User: The target is an EthD domain-containing protein: MVYQLTALYHHPDDVAAFEKHYTETHVPLTLALPGIRSLDVQRLGPGLDGSEPAYHQVVTLTFDSAEAVAQALATPAGETVLADIPNAAPNGVEILAGEVRSHL
The starting binder is an antibody Fv: VH: QVQLVQSGAEVKETGESLNISCKVSGNSGILLYVSWVRQMPGNGLEWMGRIQLYVLDTNYRPSFQGHVTISADKSTSTAYLQWRSLKASDTAMYYCARRALDLTRIRGFHFALDIWGQGTMVTVSS VL: EIVMTQSPLTLPVTPGAPASISCRSSQSRPDPPPYNYIDWYLQKPGQSPQLLIYLASKLASGVPDRFSGSGSGTDFTLKISRVEAEDVGVYYCMQGFFFYDFGQGTRLEIK

Folding the sequences together gives this model.
């Protein structure tokens, strides 16, 4: 059974600076997490009704279990990723977590 | 509310073993860390190491590696600091402290030790 | 391991006067800008330490706004704009990335 972290990034004041730091720094740090299975970035566009999205992007990290997440974040790589969050999310990020049930 | 409650004061002799405890009450998610901090009489604070209570992973300050053992009982949310053979230089106040880890705060993320136990005085006579 | 050096080690202050405590790290903090993982703690007489400042400049919950922190790189400062009797104790800076390293402490005294 897989476990996911979902990160909801608030709109940055400087989109170009955000994209540069996120892509060049935060993504490589996150991919170095032991046990990470995938990192998927959904850049949000207009809603189905054309409205502005509430967040800039939604990011999903996949791990094998809650234990795998805790183990990854307890390593030096994990501490480094966590330390970069204020730079990667200058206007904040909300992080949700849970087990995944697939209905396919 | 999270609280850290430590075991009572200890008076021991050189060469004895000792195990002191720090019980975490309240909500303890998968990212709960407990650190041990030593304060020798008349001296400042020294971080000794920490344990992650969910996976029991430990990190030691190198100078304390091999001199003490940090462990925990996940089912009781209790961290331990253990000596196999006490020395007179182990006479000190020992604090446990929780590492703050708030992933939901906008701009508030940090690693500070935000909640501390009351301390356990250990006196080792030769 | 990072050595955190505080000055002064003893700080006598007249009630109501400002106070300033310096903390210097032996090397630049291994942190991404714009944040520095430097914390400040107060240990009042006979009590456990309590968090005052995190991320070099942010006040912990319940800490009066007469406390402030600043600095970056290797030099950090804690300031008290108007010292009160309840501020007596030992102030510690700490670098808080991965390994924690405390300064040696600054004893604030009312003279």
């Amino acid at each position: 059974m897989v476990y996911q972290l979902t990160a909801l990034y608030h709109h940055p004041d400087d989109v170009a600076a955000f994209e540069k730091h996120y892509t060049e720094t935060h993504v490589p740090l996150t991919l170095a997490l032991p046990g990470i299975r995938s990192l998927d970035v959904q850049r949000l566009g207009p809603g189905l009704d054309g409205s502005e999205p509430a967040y800039h992007q939604v990011v999903t990290l996949t791990f094998d279990s809650a234990e795998a997440v805790a183990q990854a974040l307890a390593t030096p790589a994990g501490e480094t990723v966590l330390a970069d969050i204020p730079n990667a999310a200058p206007n904040g990020v909300e992080i949700l977590a849970g087990e995944v049930r697939s209905h396919l | 509310q999270v609280q850290l409650v430590q075991s009572g004061a200890e008076v021991k002799e050189t060469g004895e073993s000792l195990n002191i405890s720090c019980k975490v009450s309240g909500n303890s998610g998968i990212l709960l860390y407990v650190s041990w901090v030593r304060q020798m009489p008349g001296n400042g604070l020294e971080w000794m190491g920490r344990i992650q209570l969910y996976v029991l992973d430990t990190n030691y300050r190198p100078s304390f590696q091999g001199h003490v053992t940090i462990s925990a009982d996940k089912s009781t949310s209790t961290a331990y600091l253990q000596w196999r053979s006490l020395k007179a230089s182990d006479t000190a106040m020992y604090y446990c402290a929780r590492r703050a880890l708030d992933l939901t705060r906008i701009r508030g993320f940090h690693f500070a030790l935000d909640i501390w136990g009351q301390g356990t005085m250990v006196t080792v006579s030769s | 391991e990072i050595v955190m050096t505080q000055s002064p080690l003893t700080l006598p202050v007249t009630p109501g006067a400002p106070a300033s405590i310096s903390c210097r790290s032996s090397q630049s903090r291994p942190d991404p800008p714009p944040y520095n993982y430097i914390d400040w703690y107060l240990q009042k007489p006979g009590q456990s330490p309590q968090l005052l400042i995190y991320l070099a400049s942010k006040l912990a919950s319940g800490v009066p706004d007469r406390f402030s922190g600043s600095g970056s790189g290797t030099d950090f400062t804690l300031k008290i704009s108007r010292v009160e009797a309840e501020d007596v104790g030992v102030y510690y800076c700490m670098q808080g990335f991965f390994f924690y390293d405390f300064g040696q402490g600054t004893r604030l005294e009312i003279k």
Where do they meet?

Reply: Mainly along the target's helical stretch from Ala66 to Asn87, where alanines and leucines lie among polar residues such as Glu79. VH CDR-H3 also reaches the following loop and strand, as far as target Ile95. Numbering is sequential along each chain, not by an antibody scheme. All structures and outcomes here are computed predictions, not measurements.

User: Is VH Y54L/VL F98G expected to increase affinity for the target?

Reply: No; a large decrease is expected. In the starting design, our first template, VH Tyr54 lies against target Ala66, Glu67 and Ala70, and VL Phe98 against target Pro76 and Glu79. The candidate has no reliable pose, so neither swap can be singled out.

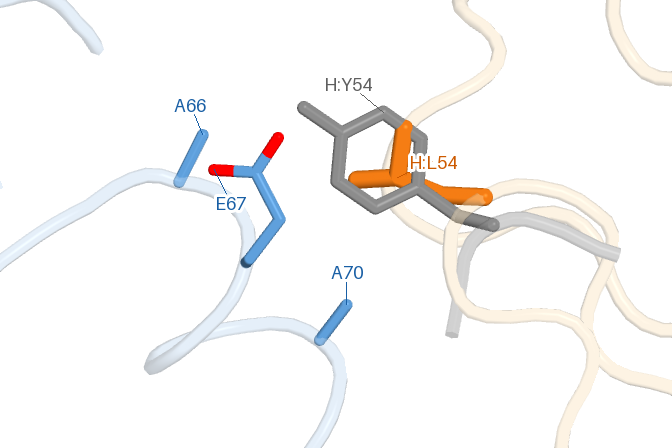
VH Y54L beside target Ala66, Glu67 and Ala70, with the old side chain gray, the new one orange and target residues blue. Throughout, dashed lines are the polar contacts of just the one model drawn; the text goes by what most predictions agree on, which may be fewer bonds.

User: State whether VH V55T/VH R99Y/VL Y35T is favourable for binding.

Reply: Strongly unfavourable, as modelled. In the template, VH Val55 touches target Glu67, Ala70 and Gln71, VH Arg99 forms a salt bridge with target Glu79, and VL Tyr35 meets target Pro86. Losing the charge pair may matter, but the candidate cannot be placed confidently.

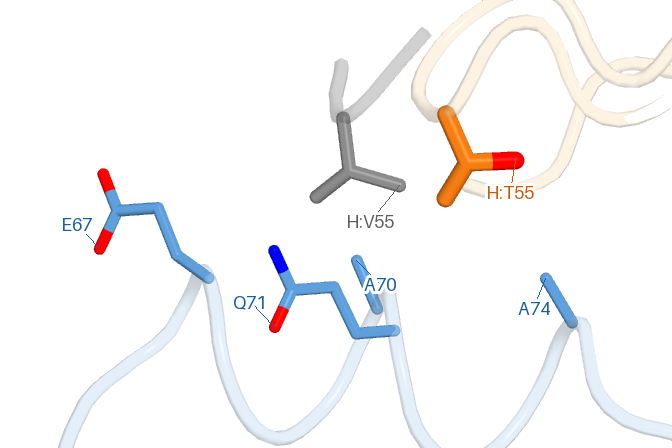
VH V55T beside target Glu67, Ala70, Gln71 and Ala74.

User: Briefly: VH V55H/VL F98Y and binding?

Reply: It is predicted to impair it severely, and no dependable pose emerges. Both swaps add polar groups where nonpolar side chains met the target, which may suit those patches poorly.

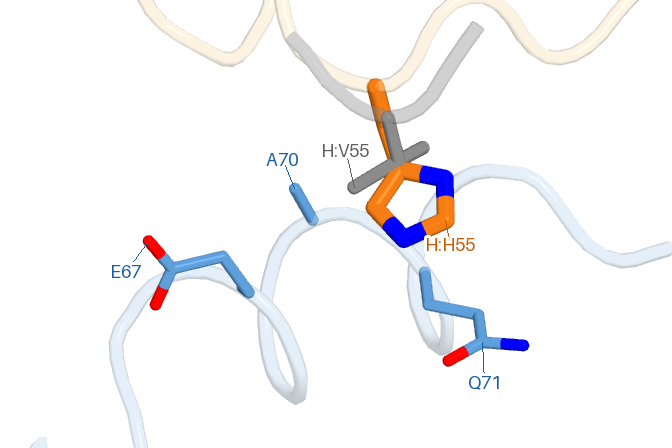
VH V55H beside target Glu67, Ala70 and Gln71.

User: Predict the direction in which VH L31G/R107Y shifts affinity.

Reply: Downward; affinity likely drops. VH Gly31 loses leucine's hydrophobic contact with target Leu73. VH Tyr107 rests on target Pro86, giving up arginine's hydrogen bond to the target Pro90 backbone. Either loss could contribute.

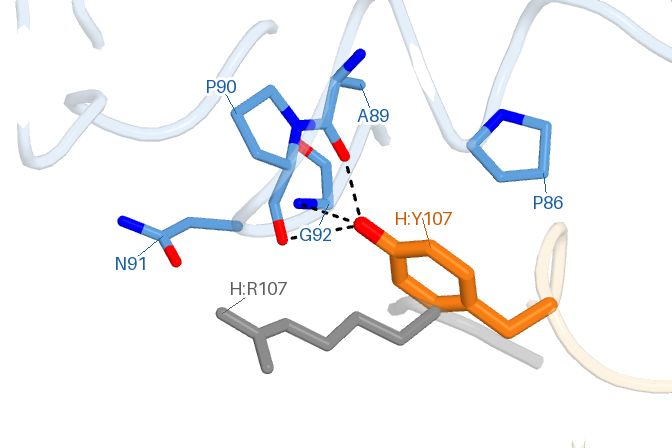
VH R107Y beside target Pro86, Pro90 and Asn91.

User: Could you help me understand how VH R107H/VL P34V/VL F97M affects recognition?

Reply: Predicted recognition looks essentially the same. VH His107 lets go of target Pro90, VL Met97 keeps target Ala83 but loses Glu79, and VL position 34 still only grazes target Asn87. A new backbone hydrogen bond between VH Leu103 and target Ile95 may compensate.

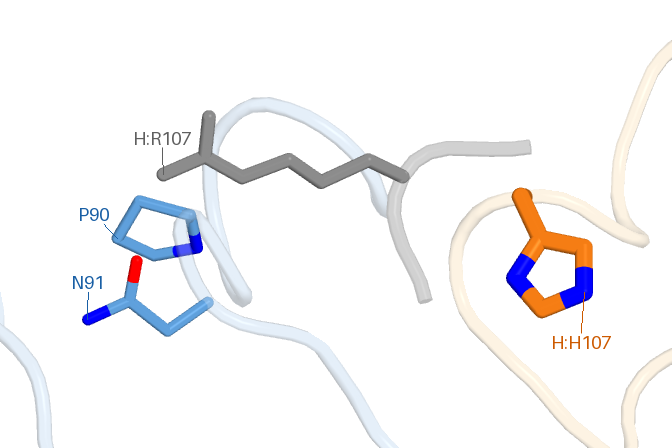
VH R107H beside target Pro90 and Asn91.

User: Is VH I106V/VH F109G/VL Y35N expected to increase affinity?

Reply: No; little change is expected. VH Val106 still meets target Gly92, while VH Gly109 nearly loses target Leu82. VL Asn35 trades contact with target Pro86 for a hydrogen bond to the Ala83 backbone. The VH Phe109 ring seems dispensable in this combination.

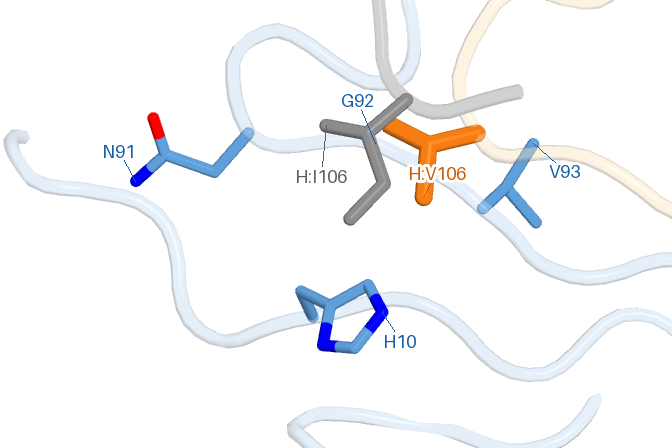
VH I106V beside target His10, Asn91, Gly92 and Val93.

User: Is VH Y54N/VH T104N/VL F98T favourable or unfavourable?

Reply: Unfavourable, by prediction. With two rings gone, VH Asn54 only brushes target Ala70 and VL Thr98 scarcely reaches target Glu79. VH Asn104 loses a faint contact with target Ile95. Reduced packing is a plausible cause.

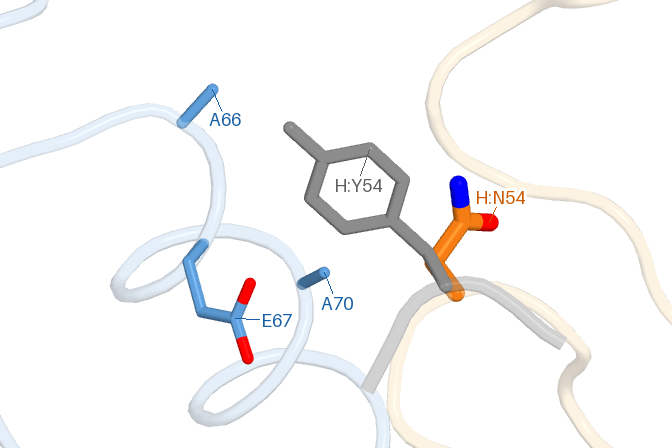
VH Y54N beside target Ala66, Glu67 and Ala70.

User: Briefly: VH D57E/VL P33F/VL Y35L and binding?

Reply: No appreciable effect is predicted. VH Glu57 keeps target Ala74 and adds a hydrogen bond to Gln71, while VL Leu35 retains target Pro86. VL Phe33 gains target Leu29, Thr80 and Asp84 but loses a backbone hydrogen bond to Asn87. Gains and losses may cancel.

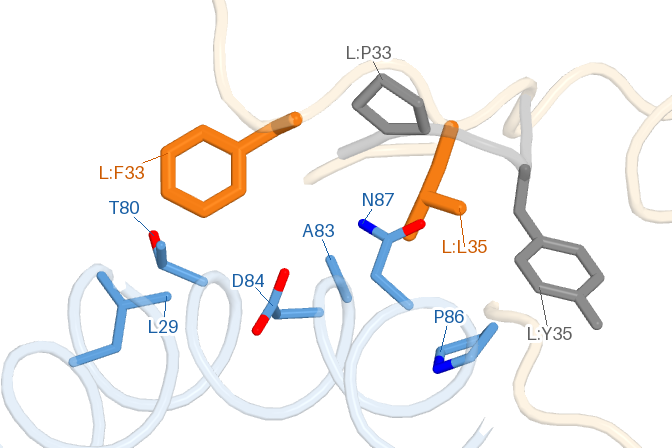
VL P33F/Y35L near target Leu29, Asp84, Pro86 and Asn87, with the old binder overlaid on the new pose.

User: Which way does VL P34A/Y37I/F98G shift affinity?

Reply: Upward; predicted affinity rises, and this candidate becomes the template. VL Ile37 keeps target Ala83 without tyrosine's hydrogen bond, VL Ala34 and Gly98 make no lasting contact, and VL Tyr35 moves from target Pro86 to Ala83 and Asp84. These contacts do not clearly explain the gain, though VL Phe98 is evidently not essential.

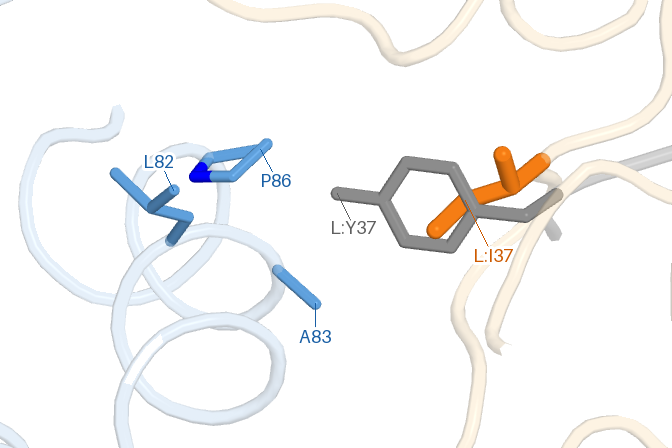
VL Y37I beside target Leu82, Ala83 and Pro86.

User: I wonder how VH L101F/I106V/L113D affects recognition.

Reply: Predicted recognition suffers greatly. In the template's CDR-H3, Leu101 skims target Leu82, Ile106 skims target Val93 and Glu94, and Leu113 has no stable contact. The candidate lacks a trustworthy pose. Since VH I106V is tolerated in an earlier candidate, the added bulk or charge may be disturbing the loop.

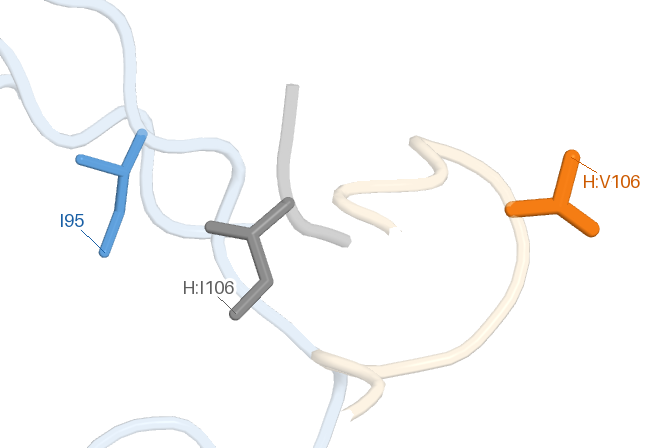
VH I106V near target Ile95, with the candidate overlaid on the template's pose.

User: Is VH Y33G/D57E/R105S expected to increase affinity?

Reply: No; a decrease is expected. VH Gly33 loses light contacts with target Leu73, Ala74 and Glu79, VH Glu57 leaves target Ala74 and just grazes Gln71, and VH position 105 stays uninvolved. The pose shifts, perhaps because the ring acted as a support.

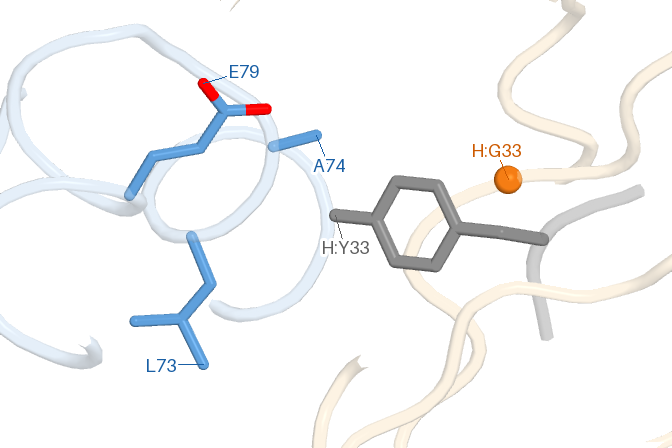
VH Y33G beside target Leu73, Ala74 and Glu79.

User: State whether VH R105K/VH F111W/VL Y35T is favourable or unfavourable.

Reply: Neither; it looks neutral in the prediction. VH Trp111 covers target Glu79, Leu82 and Ala83 as phenylalanine does. VL Thr35 exchanges tyrosine's contacts at target Ala83 and Asp84 for hydrogen bonds to the Ala83 backbone and Asn87. VH Lys105 makes no consistent contact.

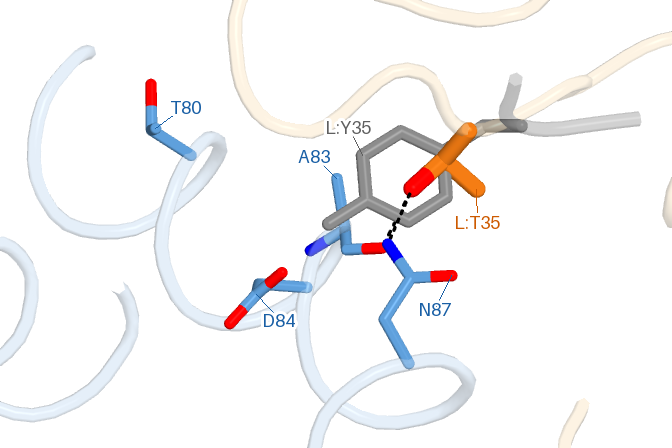
VL Y35T beside target Thr80, Ala83, Asp84 and Asn87.

User: Briefly: VH R99N/VL I37L and binding?

Reply: It is predicted to impair it. VH Asn99 loses the salt bridge to target Glu79, and VL Leu37, branched differently from isoleucine, hardly reaches target Ala83. Both charge and shape may count.

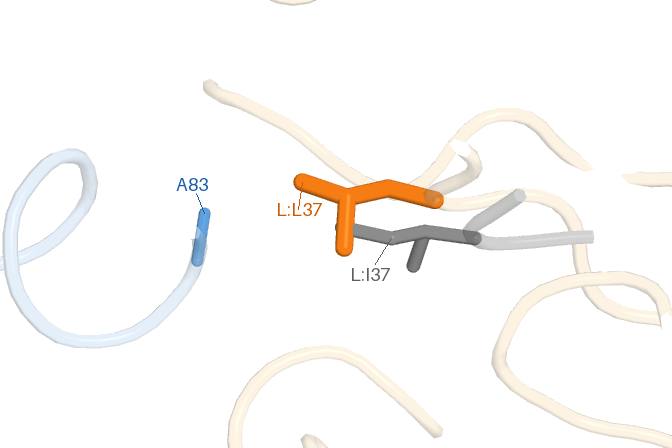
VL I37L beside target Ala83.

User: Predict how VH L31I/F111Y shifts affinity.

Reply: Downward; affinity likely drops. VH Ile31 keeps target Leu73 but loses Ala70. VH Tyr111 keeps target Leu82 but loses Glu79 and Ala83, and VL Phe97 also sheds contacts. Since tryptophan fits at VH position 111, the hydroxyl is a likelier problem than size, though the swaps are not separated.

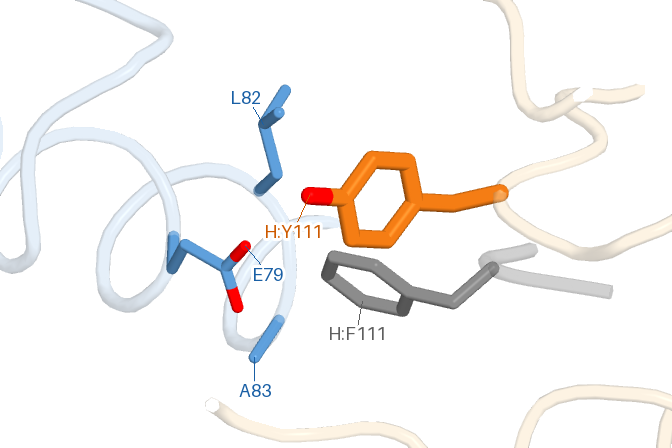
VH F111Y beside target Glu79, Leu82 and Ala83.

User: Help me understand the effect of VH Y33F/VL D31N/VL P33V on recognition.

Reply: Predicted recognition improves, making this the template. VH Phe33 settles onto target Ala74, which tyrosine only brushed. VL Val33 meets target Asp84 and hydrogen-bonds through its backbone to Asn87, which proline merely grazed. VL Asn31 lightly touches target Thr80, and removing its negative charge may help near this acidic helix.

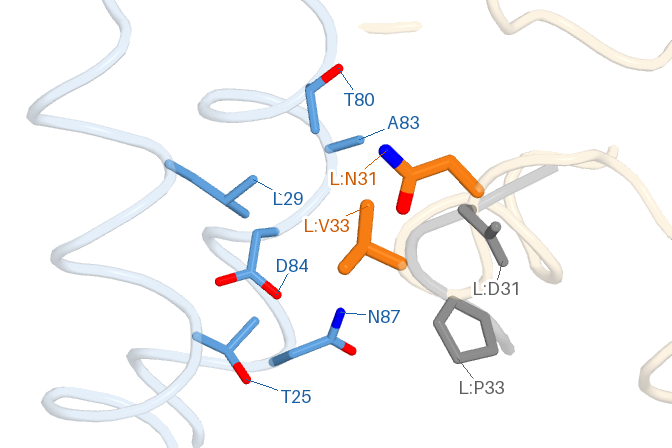
VL P33V/D31N near target Thr80, Asp84 and Asn87.

User: Is VL V33A/G98E expected to increase affinity?

Reply: No; a decrease is expected. VL Ala33 touches target Ala83 and Asp84 but loses the hydrogen bond to Asn87. VL Glu98 loses glycine's backbone hydrogen bond to target Glu79 and brings a like charge near it, which may be repelled.

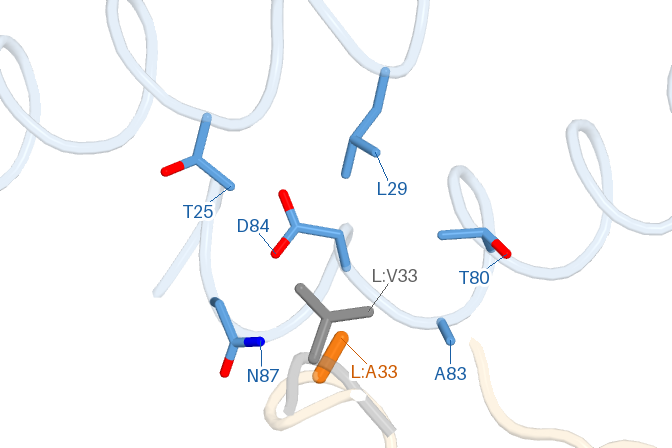
VL V33A beside target Ala83, Asp84 and Asn87.

User: Is VH V55I/VL K58Y favourable or unfavourable?

Reply: Favourable, as modelled, so it becomes the template. VH Ile55 meets target Ala70 and Gln71 as valine did, possibly filling the space better. VL position 58 has no regular contact before or after. VH Ile30 gains target Ala66, but other contacts lapse, including the VL Gly98 hydrogen bond, so the cause is uncertain.

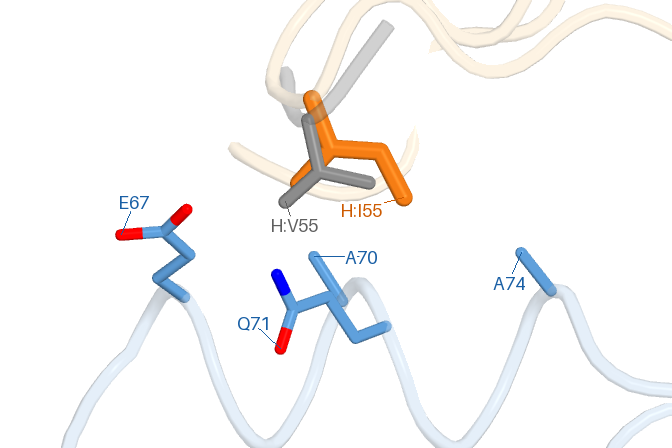
VH V55I beside target Glu67, Ala70, Gln71 and Ala74.

User: Which design is best overall?

Reply: That last template, predicted to be far better than the start. It carries VH Y33F/V55I and VL D31N/P33V/P34A/Y37I/K58Y/F98G: VH: QVQLVQSGAEVKETGESLNISCKVSGNSGILLFVSWVRQMPGNGLEWMGRIQLYILDTNYRPSFQGHVTISADKSTSTAYLQWRSLKASDTAMYYCARRALDLTRIRGFHFALDIWGQGTMVTVSS VL: EIVMTQSPLTLPVTPGAPASISCRSSQSRPNPVAYNIIDWYLQKPGQSPQLLIYLASYLASGVPDRFSGSGSGTDFTLKISRVEAEDVGVYYCMQGFGFYDFGQGTRLEIK

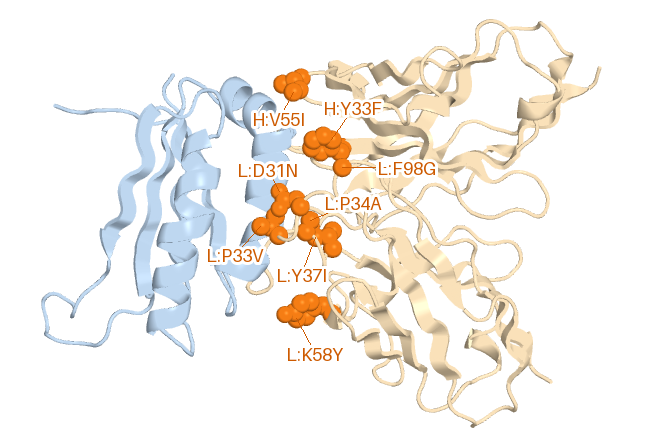
The final complex, with the target pale blue, the binder pale orange and side chains that differ from the start as orange spheres.

User: What does this target want from a binder?

Reply: The swaps come in groups, so preferences at single positions are inferences. Along target Ala66 to Ala74, the predictions favour largely hydrophobic cover: VH Ile30, Leu31 and Ile55, with rings at VH Phe33 and Tyr54. At target Glu79 they favour positive charge, supplied by VH Arg99 and, in the final pose, VH Arg50.

Around target Leu82 and Ala83, they favour phenylalanine or tryptophan at VH position 111 and isoleucine at VL position 37. VH Phe109 and VL Phe97 add packing but appear more replaceable. Backbone hydrogen bonds secure the edge, joining VL Val33 to target Asn87, and VH Leu103 and Ile106 to target Ile95 and Gly92 respectively.

The predictions favour avoiding glycine at VH positions 31 and 33, smaller side chains at VH 54, polar ones at VH 55, tyrosine at VH 111, loss of VH Arg99, and added negative charge beside target Glu79. CDR-H3 residues with little target contact also deserve care, since they may hold the loop in shape.